User: I'm studying a nanobody designed against a DUF3331 domain-containing protein from Burkholderiaceae. What is this target, and where does the binder sit on it?
Target sequence: MQTLAPAANGMRITILESSGDRLLVRWVESGKCHFGEQRWRLGIASRSGTCALSGQYIRRGQMVYRPAERPRPPNHTAMIAPEALAQRL
Starting nanobody: QVQLVESGGGLVQPGGSLRLSCVDSRSSSDDSIRNWYRQAPGKERELVAALLGRGRRLYADSVKGRFTISRDNAKNTVYLQMRDLKPEDTAVYYCNLFDLSNPPYTPWGQGTQVTVSS

Reply: "DUF" marks a domain of unknown function, and the sequence here may be only one domain of the full protein. The modelled site mixes greasy and charged surface. Leu42, Ile44 and Met63 lie on strands, Arg22 and Arg41 flank them, Asp21 sits in a loop, and Pro82 and Leu85 belong to a helix, with Leu89 just beyond.

Binder residues are numbered straight along the chain, not by an antibody scheme. In the starting design, Ile33 of CDR1 rests on the target's Leu42 and Met63. In CDR2, Leu52 touches Asp21 and Leu42, Arg54 lies against Arg22 despite their like charges, Leu58 covers Gly43 and Ile44, and Arg56 forms a salt bridge with Asp21 and a hydrogen bond to the backbone of Leu42. In CDR3, Phe98 meets Pro82, Leu100 meets Leu85 and Pro103 meets Leu89. From the framework, Glu44 pairs with the target's Arg59 and Leu47 touches Ile44.

Everything here, structures and outcomes alike, comes from computation; no experiment has yet checked any of it.

User: Take p.Arg56Lys/p.Leu100Tyr/p.Pro103Gln, one substitution in CDR2 and two in CDR3. How does that mutant fare?

Reply: It is inferior by the score, so the starting design remains the running best. Arg56 gives up its place between the target's Asp21 and Arg41, while Leu100 and Pro103 leave Leu85 and Leu89. The model settles on no reliable placement for the mutant, so the new contacts can't be read. Lysine keeps the positive charge, so lost charge can't be the explanation, and the three changes can't be told apart.

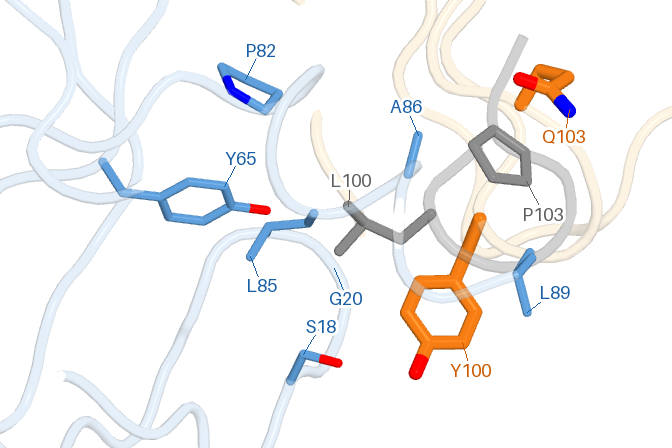
Close-up of p.Leu100Tyr and p.Pro103Gln near the target's Pro82, Leu85 and Leu89, with the variant laid onto the earlier design's pose; old side chains are gray, new ones orange and target residues blue. The close-ups each come from a single predicted structure, whose polar contacts are dashed; only those that persist from model to model count as bonds in the text.

User: What about p.Ile33Phe/p.Arg56Glu/p.Phe98Val, which touches all three CDRs?

Reply: This mutant is predicted to diminish binding by a large margin, and nothing is carried forward. Ile33 had covered Leu42 and Met63, and Phe98 had covered Pro82. At position 56, a negative side chain replaces the one that paired with the target's Asp21; two negative charges would probably repel, which may contribute. The modelled pose is too uncertain to show what the new residues do.

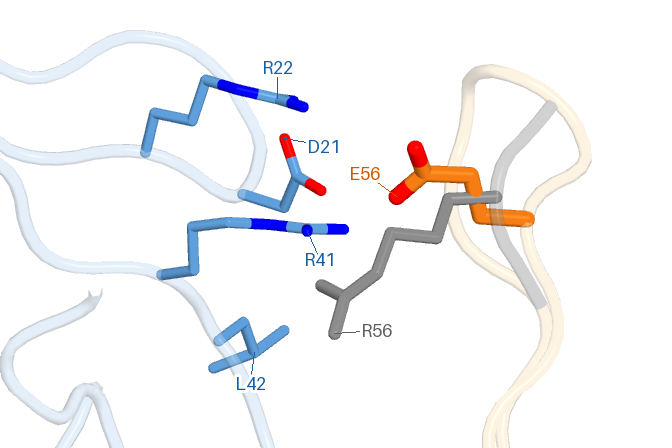
Close-up of p.Arg56Glu, with the target's Asp21, Arg22, Arg41 and Leu42.

User: And p.Arg56Tyr by itself?

Reply: Computed binding goes down, and the running best keeps Arg56. With a single substitution, the effect belongs to this position. Arginine makes the salt bridge with Asp21, lies along the target's Arg41 and hydrogen-bonds to the backbone of Leu42. Tyrosine is aromatic and can form hydrogen bonds, but it has no positive charge to offer Asp21, a likely reason for the loss. No trustworthy pose shows where it goes instead.

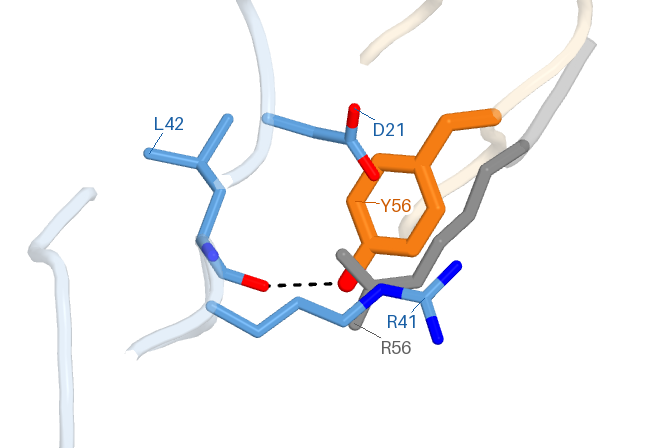
Close-up of p.Arg56Tyr, with the target's Asp21, Arg41 and Leu42.

User: In CDR3, what does p.Phe98Leu do alone?

Reply: It leaves the score essentially unchanged, so it isn't adopted. Leu98 still rests on the target's Pro82, as Phe98 did, while neighbouring Leu100 loses its contact with Leu85. Both side chains are greasy, which may be why the exchange costs so little: this spot doesn't seem to need an aromatic ring.

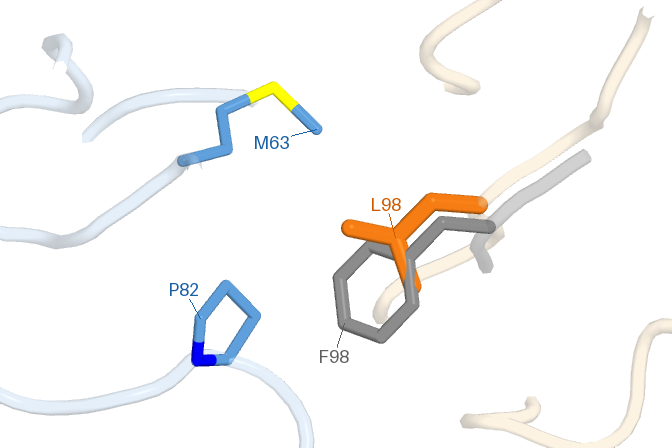
Close-up of p.Phe98Leu, with the target's Met63 and Pro82.

User: Next, p.Asn35Met/p.Arg54Glu, in CDR1 and CDR2?

Reply: That pair is less likely to bind, by the model, and the running best stands. Asn35 had only grazed Met63. Arg54 had lain against the target's Arg22, where like charges meet, so glutamate might have looked like a better electrical match. The prediction doesn't bear that out, and with no dependable pose the contacts don't explain why, or which substitution matters more.

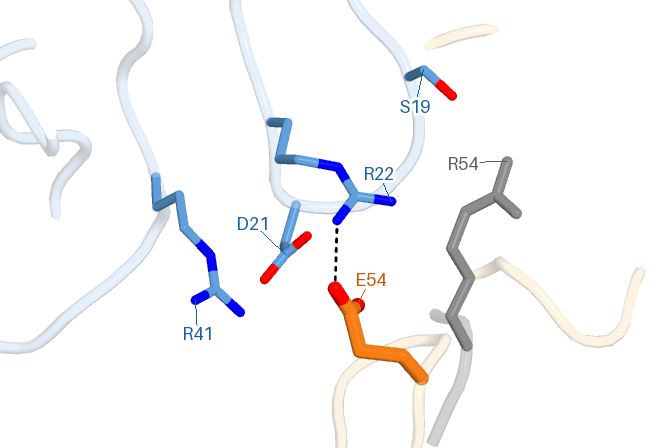
Close-up of p.Arg54Glu, with the target's Ser19, Asp21, Arg22 and Arg41.

User: Suppose Arg54 is simply cut back, as p.Arg54Gly?

Reply: The mutant scores about level with the running best, which doesn't change. Glycine has no side chain to reach the target, so the contact with Arg22 disappears. Elsewhere, the backbone of the binder's Arg45 gains a hydrogen bond to the target's Arg59. Losing an arginine that sits beside another arginine may cost little because the contact was compromised by like charge.

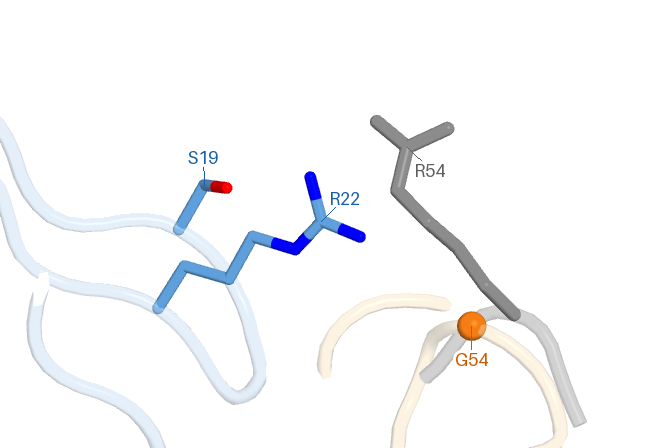
Close-up of p.Arg54Gly, with the target's Ser19 and Arg22.

User: How about p.Arg56Tyr/p.Pro103Asn?

Reply: It is expected to hurt, and neither substitution is kept. Tyr56 again gives up the salt bridge with Asp21, and that change is already unfavourable alone. Asn103 replaces a proline that had rested on the target's Leu89; a polar side chain may suit that greasy neighbour less well, but its own share can't be separated. The mutant's pose is again unreliable.

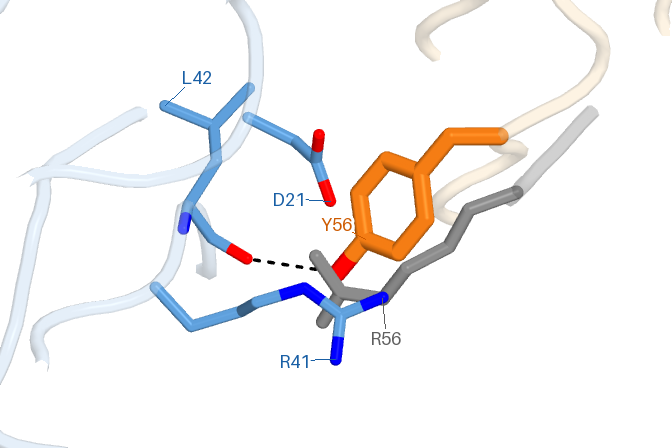
Close-up of p.Arg56Tyr, with the target's Asp21, Arg41 and Leu42.

User: Then p.Phe98Leu/p.Asp99Asn/p.Pro104Leu, all in CDR3?

Reply: This one is superior by the score and becomes the running best, carrying all three substitutions forward. Leu98 keeps the contact with Pro82, and Leu100 moves from Leu85 to the target's Gly20. Neither residue 99 nor residue 104 holds a steady contact before or after. Since p.Phe98Leu alone is neutral, the gain seems to need at least one of its partners, but the contacts don't show how.

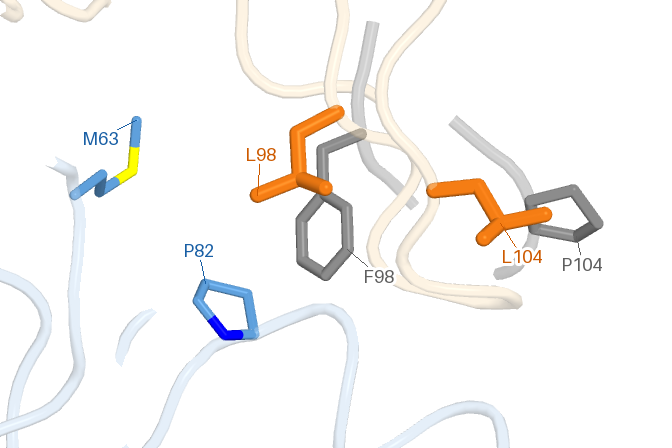
Close-up of p.Phe98Leu and p.Pro104Leu, with the target's Met63 and Pro82.

User: On that background, what does p.Leu52Val/p.Pro103Leu do?

Reply: Computed binding barely moves, so the running best is unchanged. Val52 keeps Asp21 but drops Leu42, which Ile33 now picks up. Leu103 touches Leu85 in place of the Pro82 and Ala86 that Pro103 had been covering. One greasy contact appears to be traded for another, which fits a level result.

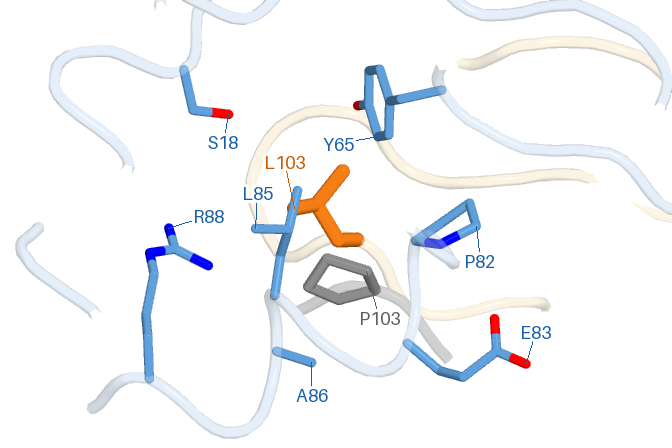
Close-up of p.Pro103Leu, with the target's Tyr65, Pro82, Leu85 and Ala86 among the residues drawn.

User: And p.Ile33Tyr/p.Leu58Glu/p.Tyr105Arg?

Reply: The predicted loss is large, and the running best stays put. Leu58 had covered Gly43 and Ile44, so a charged glutamate there probably sits poorly beside the greasy isoleucine. Ile33 and Tyr105 had made only marginal contacts, both grazing Met63. No believable pose emerges, and the damage can't be divided among the three.

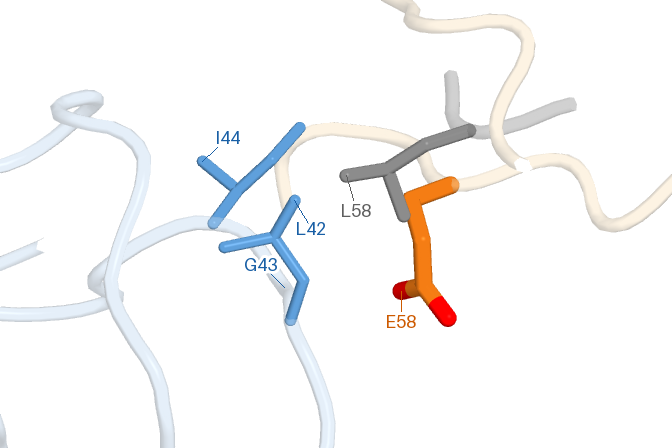
Close-up of p.Leu58Glu, with the target's Leu42, Gly43 and Ile44.

User: What happens with p.Ser32Ile, in CDR1?

Reply: It is predicted to boost binding, so Ile32 joins the running best. Residue 32 has no steady contact with the target either as serine or as isoleucine. The benefit is therefore indirect if it is real, and the contacts don't explain it.

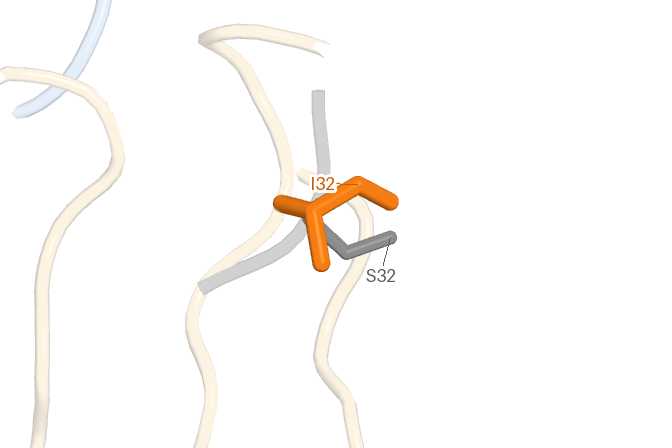
Close-up of p.Ser32Ile, with no target residue close enough to be drawn.

User: Now p.Leu58His/p.Tyr105Lys?

Reply: By the model, this mutant is less likely to bind, and neither substitution is kept. His58 reaches Ile44 where Leu58 had touched Gly43, and Lys105 loses the light touches on Met63 and Glu83. Ile33, Asn35 and Leu98 gain contacts with Leu42 or Met63, but Glu44 lets go of Arg59, Leu52 of Asp21 and Leu98 of Pro82. The losses across the interface may outweigh the gains.

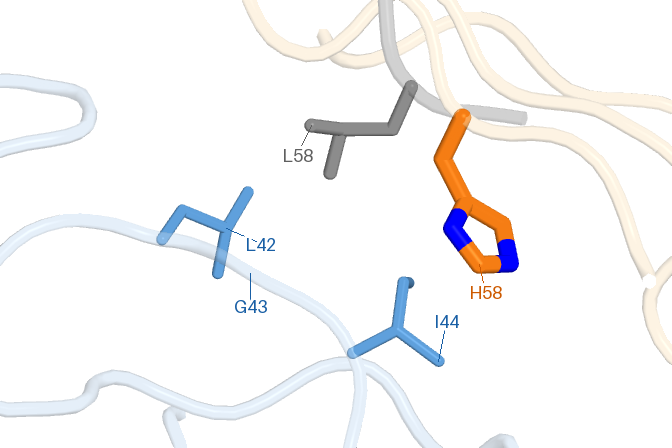
Close-up of p.Leu58His, with the target's Leu42, Gly43 and Ile44.

User: Would aromatic rings do better, as in p.Leu58Phe/p.Leu100Phe?

Reply: The pair scores far below the running best, which is retained. Leu58 had been on Gly43 and Leu100 on Gly20. Phenylalanine keeps the greasy character but is bulkier, so crowding is one possible cause. Without a dependable pose that stays a guess, and neither position can be blamed alone.

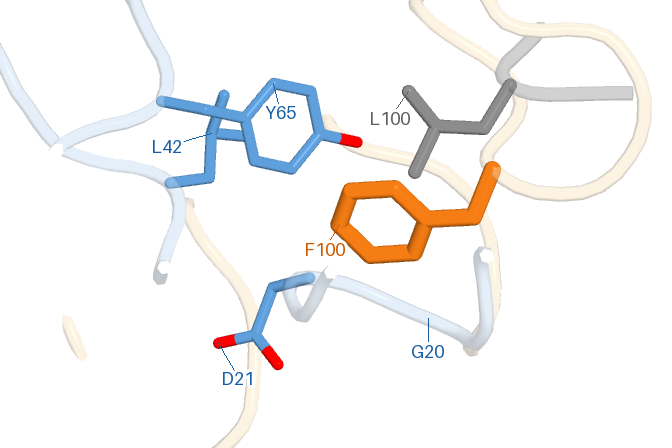
Close-up of p.Leu100Phe, with the target's Gly20, Asp21, Leu42 and Tyr65.

User: And removing two side chains, with p.Arg56Gly/p.Tyr105Gly?

Reply: Binding is predicted to drop sharply, so both original residues stay. Gly56 makes no steady contact, which removes the salt bridge with Asp21, the contact with Arg41 and the hydrogen bond to the backbone of Leu42. Tyr105 had only grazed Met63 and Glu83. Leu100 gains Pro82, and Pro103 swaps Pro82 and Leu85 for Glu83. Losing the arginine's charge is a plausible main cost, though the pair isn't separated.

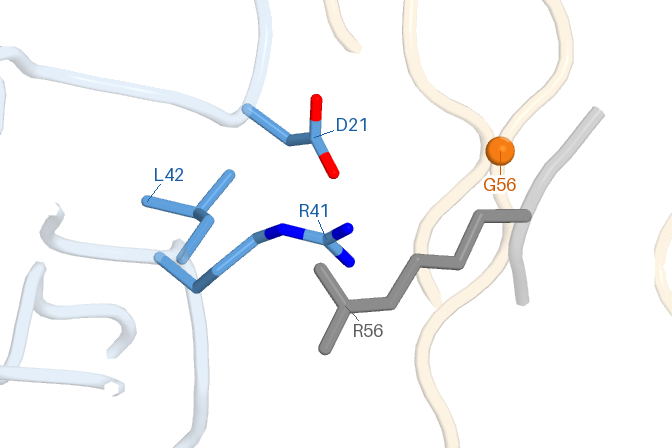
Close-up of p.Arg56Gly, with the target's Asp21, Arg41 and Leu42.

User: How does p.Asp31Gly/p.Asn35Leu/p.Arg56Thr compare?

Reply: It is much inferior by the score, and the running best holds. Asp31 and Asn35 had touched Gly20 and Met63 only lightly, whereas Arg56 was heavily engaged. Threonine is short and uncharged, so it can't replace the salt bridge with Asp21, which probably contributes. The model offers no firm pose for the mutant.

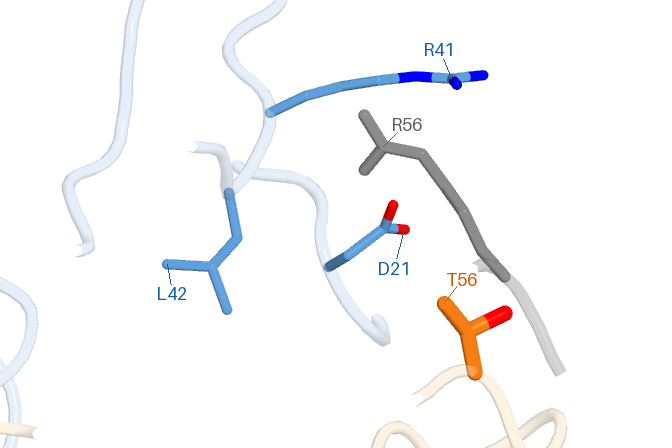
Close-up of p.Arg56Thr, with the target's Asp21, Arg41 and Leu42.

User: What about p.Leu98Glu/p.Asn102Gly in CDR3?

Reply: This pair is expected to hurt badly, so Leu98 and Asn102 remain. Leu98 had rested on Pro82, while Asn102 had merely brushed Ala86. A negative charge is likely a poor partner for greasy Pro82, though the glycine may contribute too, and the new placement is unresolved.

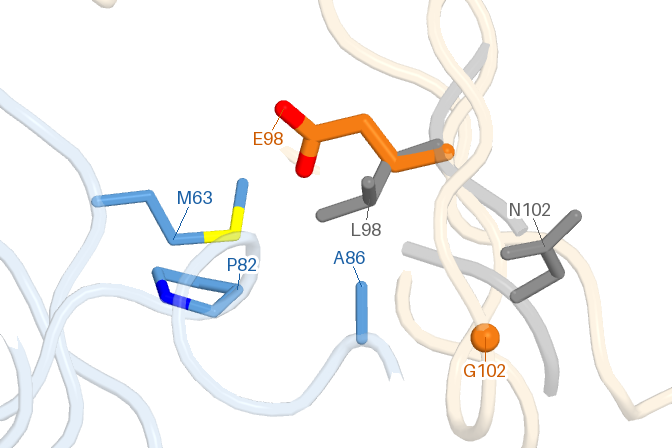
Close-up of p.Leu98Glu and p.Asn102Gly near the target's Met63, Pro82 and Ala86, with the variant laid onto the earlier design's pose.

User: And p.Asp31Trp/p.Ile33Arg in CDR1?

Reply: Computed binding falls steeply, and neither substitution is carried forward. Arg33 leaves Met63, touches Leu42 and hydrogen-bonds to the target's Tyr65, while Trp31 finds no steady partner. The binder also adopts a different pose, so the new hydrogen bond comes with a wider rearrangement. Placing a charge where a greasy residue sat may be part of the problem.

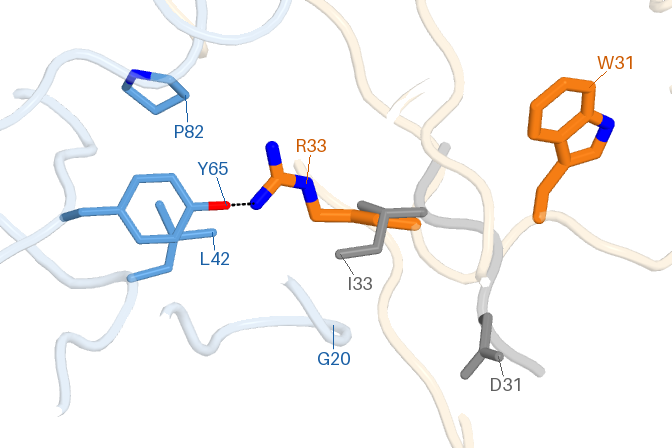
Close-up of p.Ile33Arg and p.Asp31Trp near the target's Gly20, Leu42, Tyr65 and Pro82, with the old binder laid onto the new pose.

User: Consider p.Leu58Tyr/p.Pro103Tyr, in CDR2 and CDR3.

Reply: This mutant is more likely to bind, by the model, and both tyrosines enter the running best. Tyr58 moves from Gly43 to Ile44. Tyr103 keeps Pro82, Leu85 and Ala86, adds Tyr65 and Leu89, and hydrogen-bonds to the target's Ser18. Ile33 gains Leu42, Arg54 gains Arg22 and Leu100 gains Asp21, while Leu47 loses Ile44 and Met63, and Leu52 loses Asp21. Tyrosine's large ring and polar hydroxyl plausibly suit this mixed surface at 103, but the pair shares the credit.

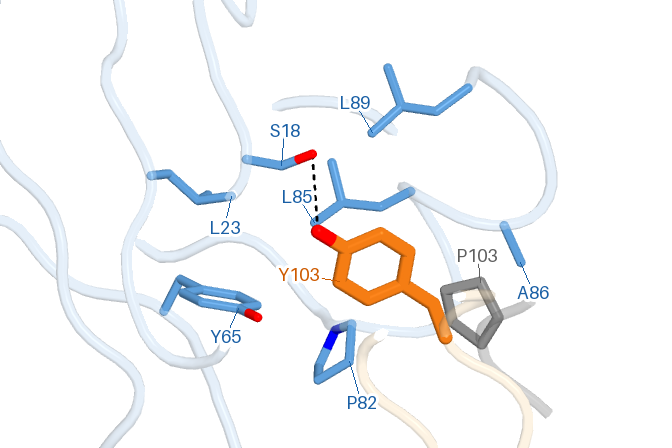
Close-up of p.Pro103Tyr, with the target's Ser18, Tyr65, Pro82, Leu85 and Leu89 among the residues drawn.

User: Starting from there, what does p.Leu100Val/p.Tyr103Val do?

Reply: It is predicted to diminish binding strongly, so Leu100 and Tyr103 stay. Val100 holds Gly20 but loses Asp21 and Leu42. Val103 keeps Pro82 and Ala86 and gains Glu83, yet gives up Tyr65, Leu85, Leu89 and the hydrogen bond to Ser18. New contacts by Asp31, to the backbone of Gly20, and by Leu47, to Ile44 and Met63, don't make up for it. Valine is smaller than either residue it replaces, which probably explains much of the lost contact.

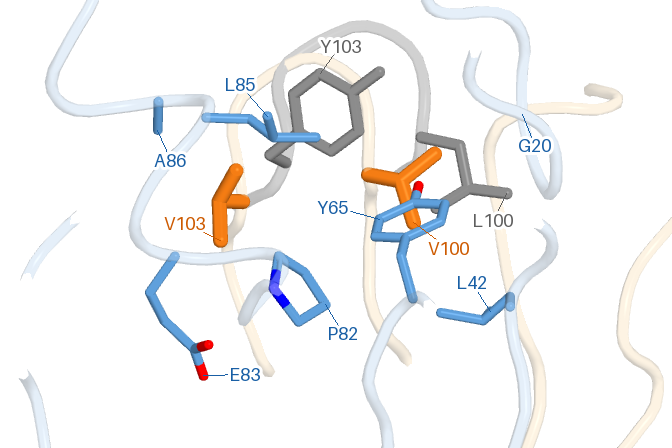
Close-up of p.Tyr103Val and p.Leu100Val, with the target's Gly20, Leu42, Tyr65, Pro82 and Leu85 among the residues drawn.

User: So which design is the overall best?

Reply: It is the mutant that brought in Tyr58 and Tyr103. Relative to the start it carries p.Ser32Ile/p.Leu58Tyr/p.Phe98Leu/p.Asp99Asn/p.Pro103Tyr/p.Pro104Leu. By the score it is far superior to the starting design, and its modelled interface is confident, though real binding remains unknown.
Final design: QVQLVESGGGLVQPGGSLRLSCVDSRSSSDDIIRNWYRQAPGKERELVAALLGRGRRYYADSVKGRFTISRDNAKNTVYLQMRDLKPEDTAVYYCNLLNLSNYLYTPWGQGTQVTVSS

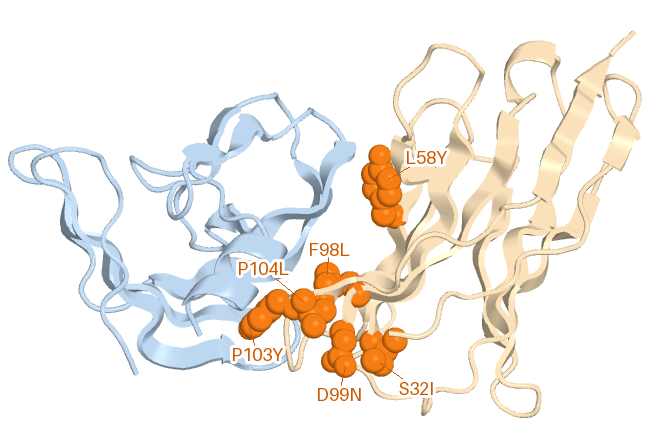
The whole final complex, with the target in pale blue, the binder in pale orange and the side chains that differ from the start as orange spheres.

User: What does this target want from a binder, then?

Reply: The predictions favor a positive anchor surrounded by well-fitted greasy and aromatic contacts. The clearest anchor is Arg56, which pairs with the target's Asp21 and hydrogen-bonds to the backbone of Leu42. Every mutant that replaces it scores worse, whether with lysine, glutamate, tyrosine, glycine or threonine, although only tyrosine is tested alone. Arg54 also pairs with Asp21 in the final model, but it looks less essential: glycine there is neutral in the starting design.

In CDR3, position 103 favors tyrosine, which spans Ser18, Tyr65 and the Pro82 to Leu89 stretch. Leucine appears in a neutral pair, while glutamine, asparagine and valine appear only in losing combinations. Position 98 wants a greasy side chain against Pro82; leucine and phenylalanine are about equal, and the mutants with valine or glutamate do badly. Leu100 is best left alone, since tyrosine, phenylalanine and valine all occur in losing mutants.

Ile33 suits greasy Leu42 and Met63, and the mutants that put phenylalanine, tyrosine or arginine there all lose heavily. Position 58, beside Ile44, accepts tyrosine in a winning pair, whereas glutamate, histidine and phenylalanine sit in losing ones. Most of these comparisons involve several substitutions at once, so they are leads rather than rules.

The things to avoid are giving up the charge at 56, placing acids against the greasy patches, and trimming the large CDR3 contacts. Contacts aren't the whole story, either: Ile32 is predicted to help without touching the target at all.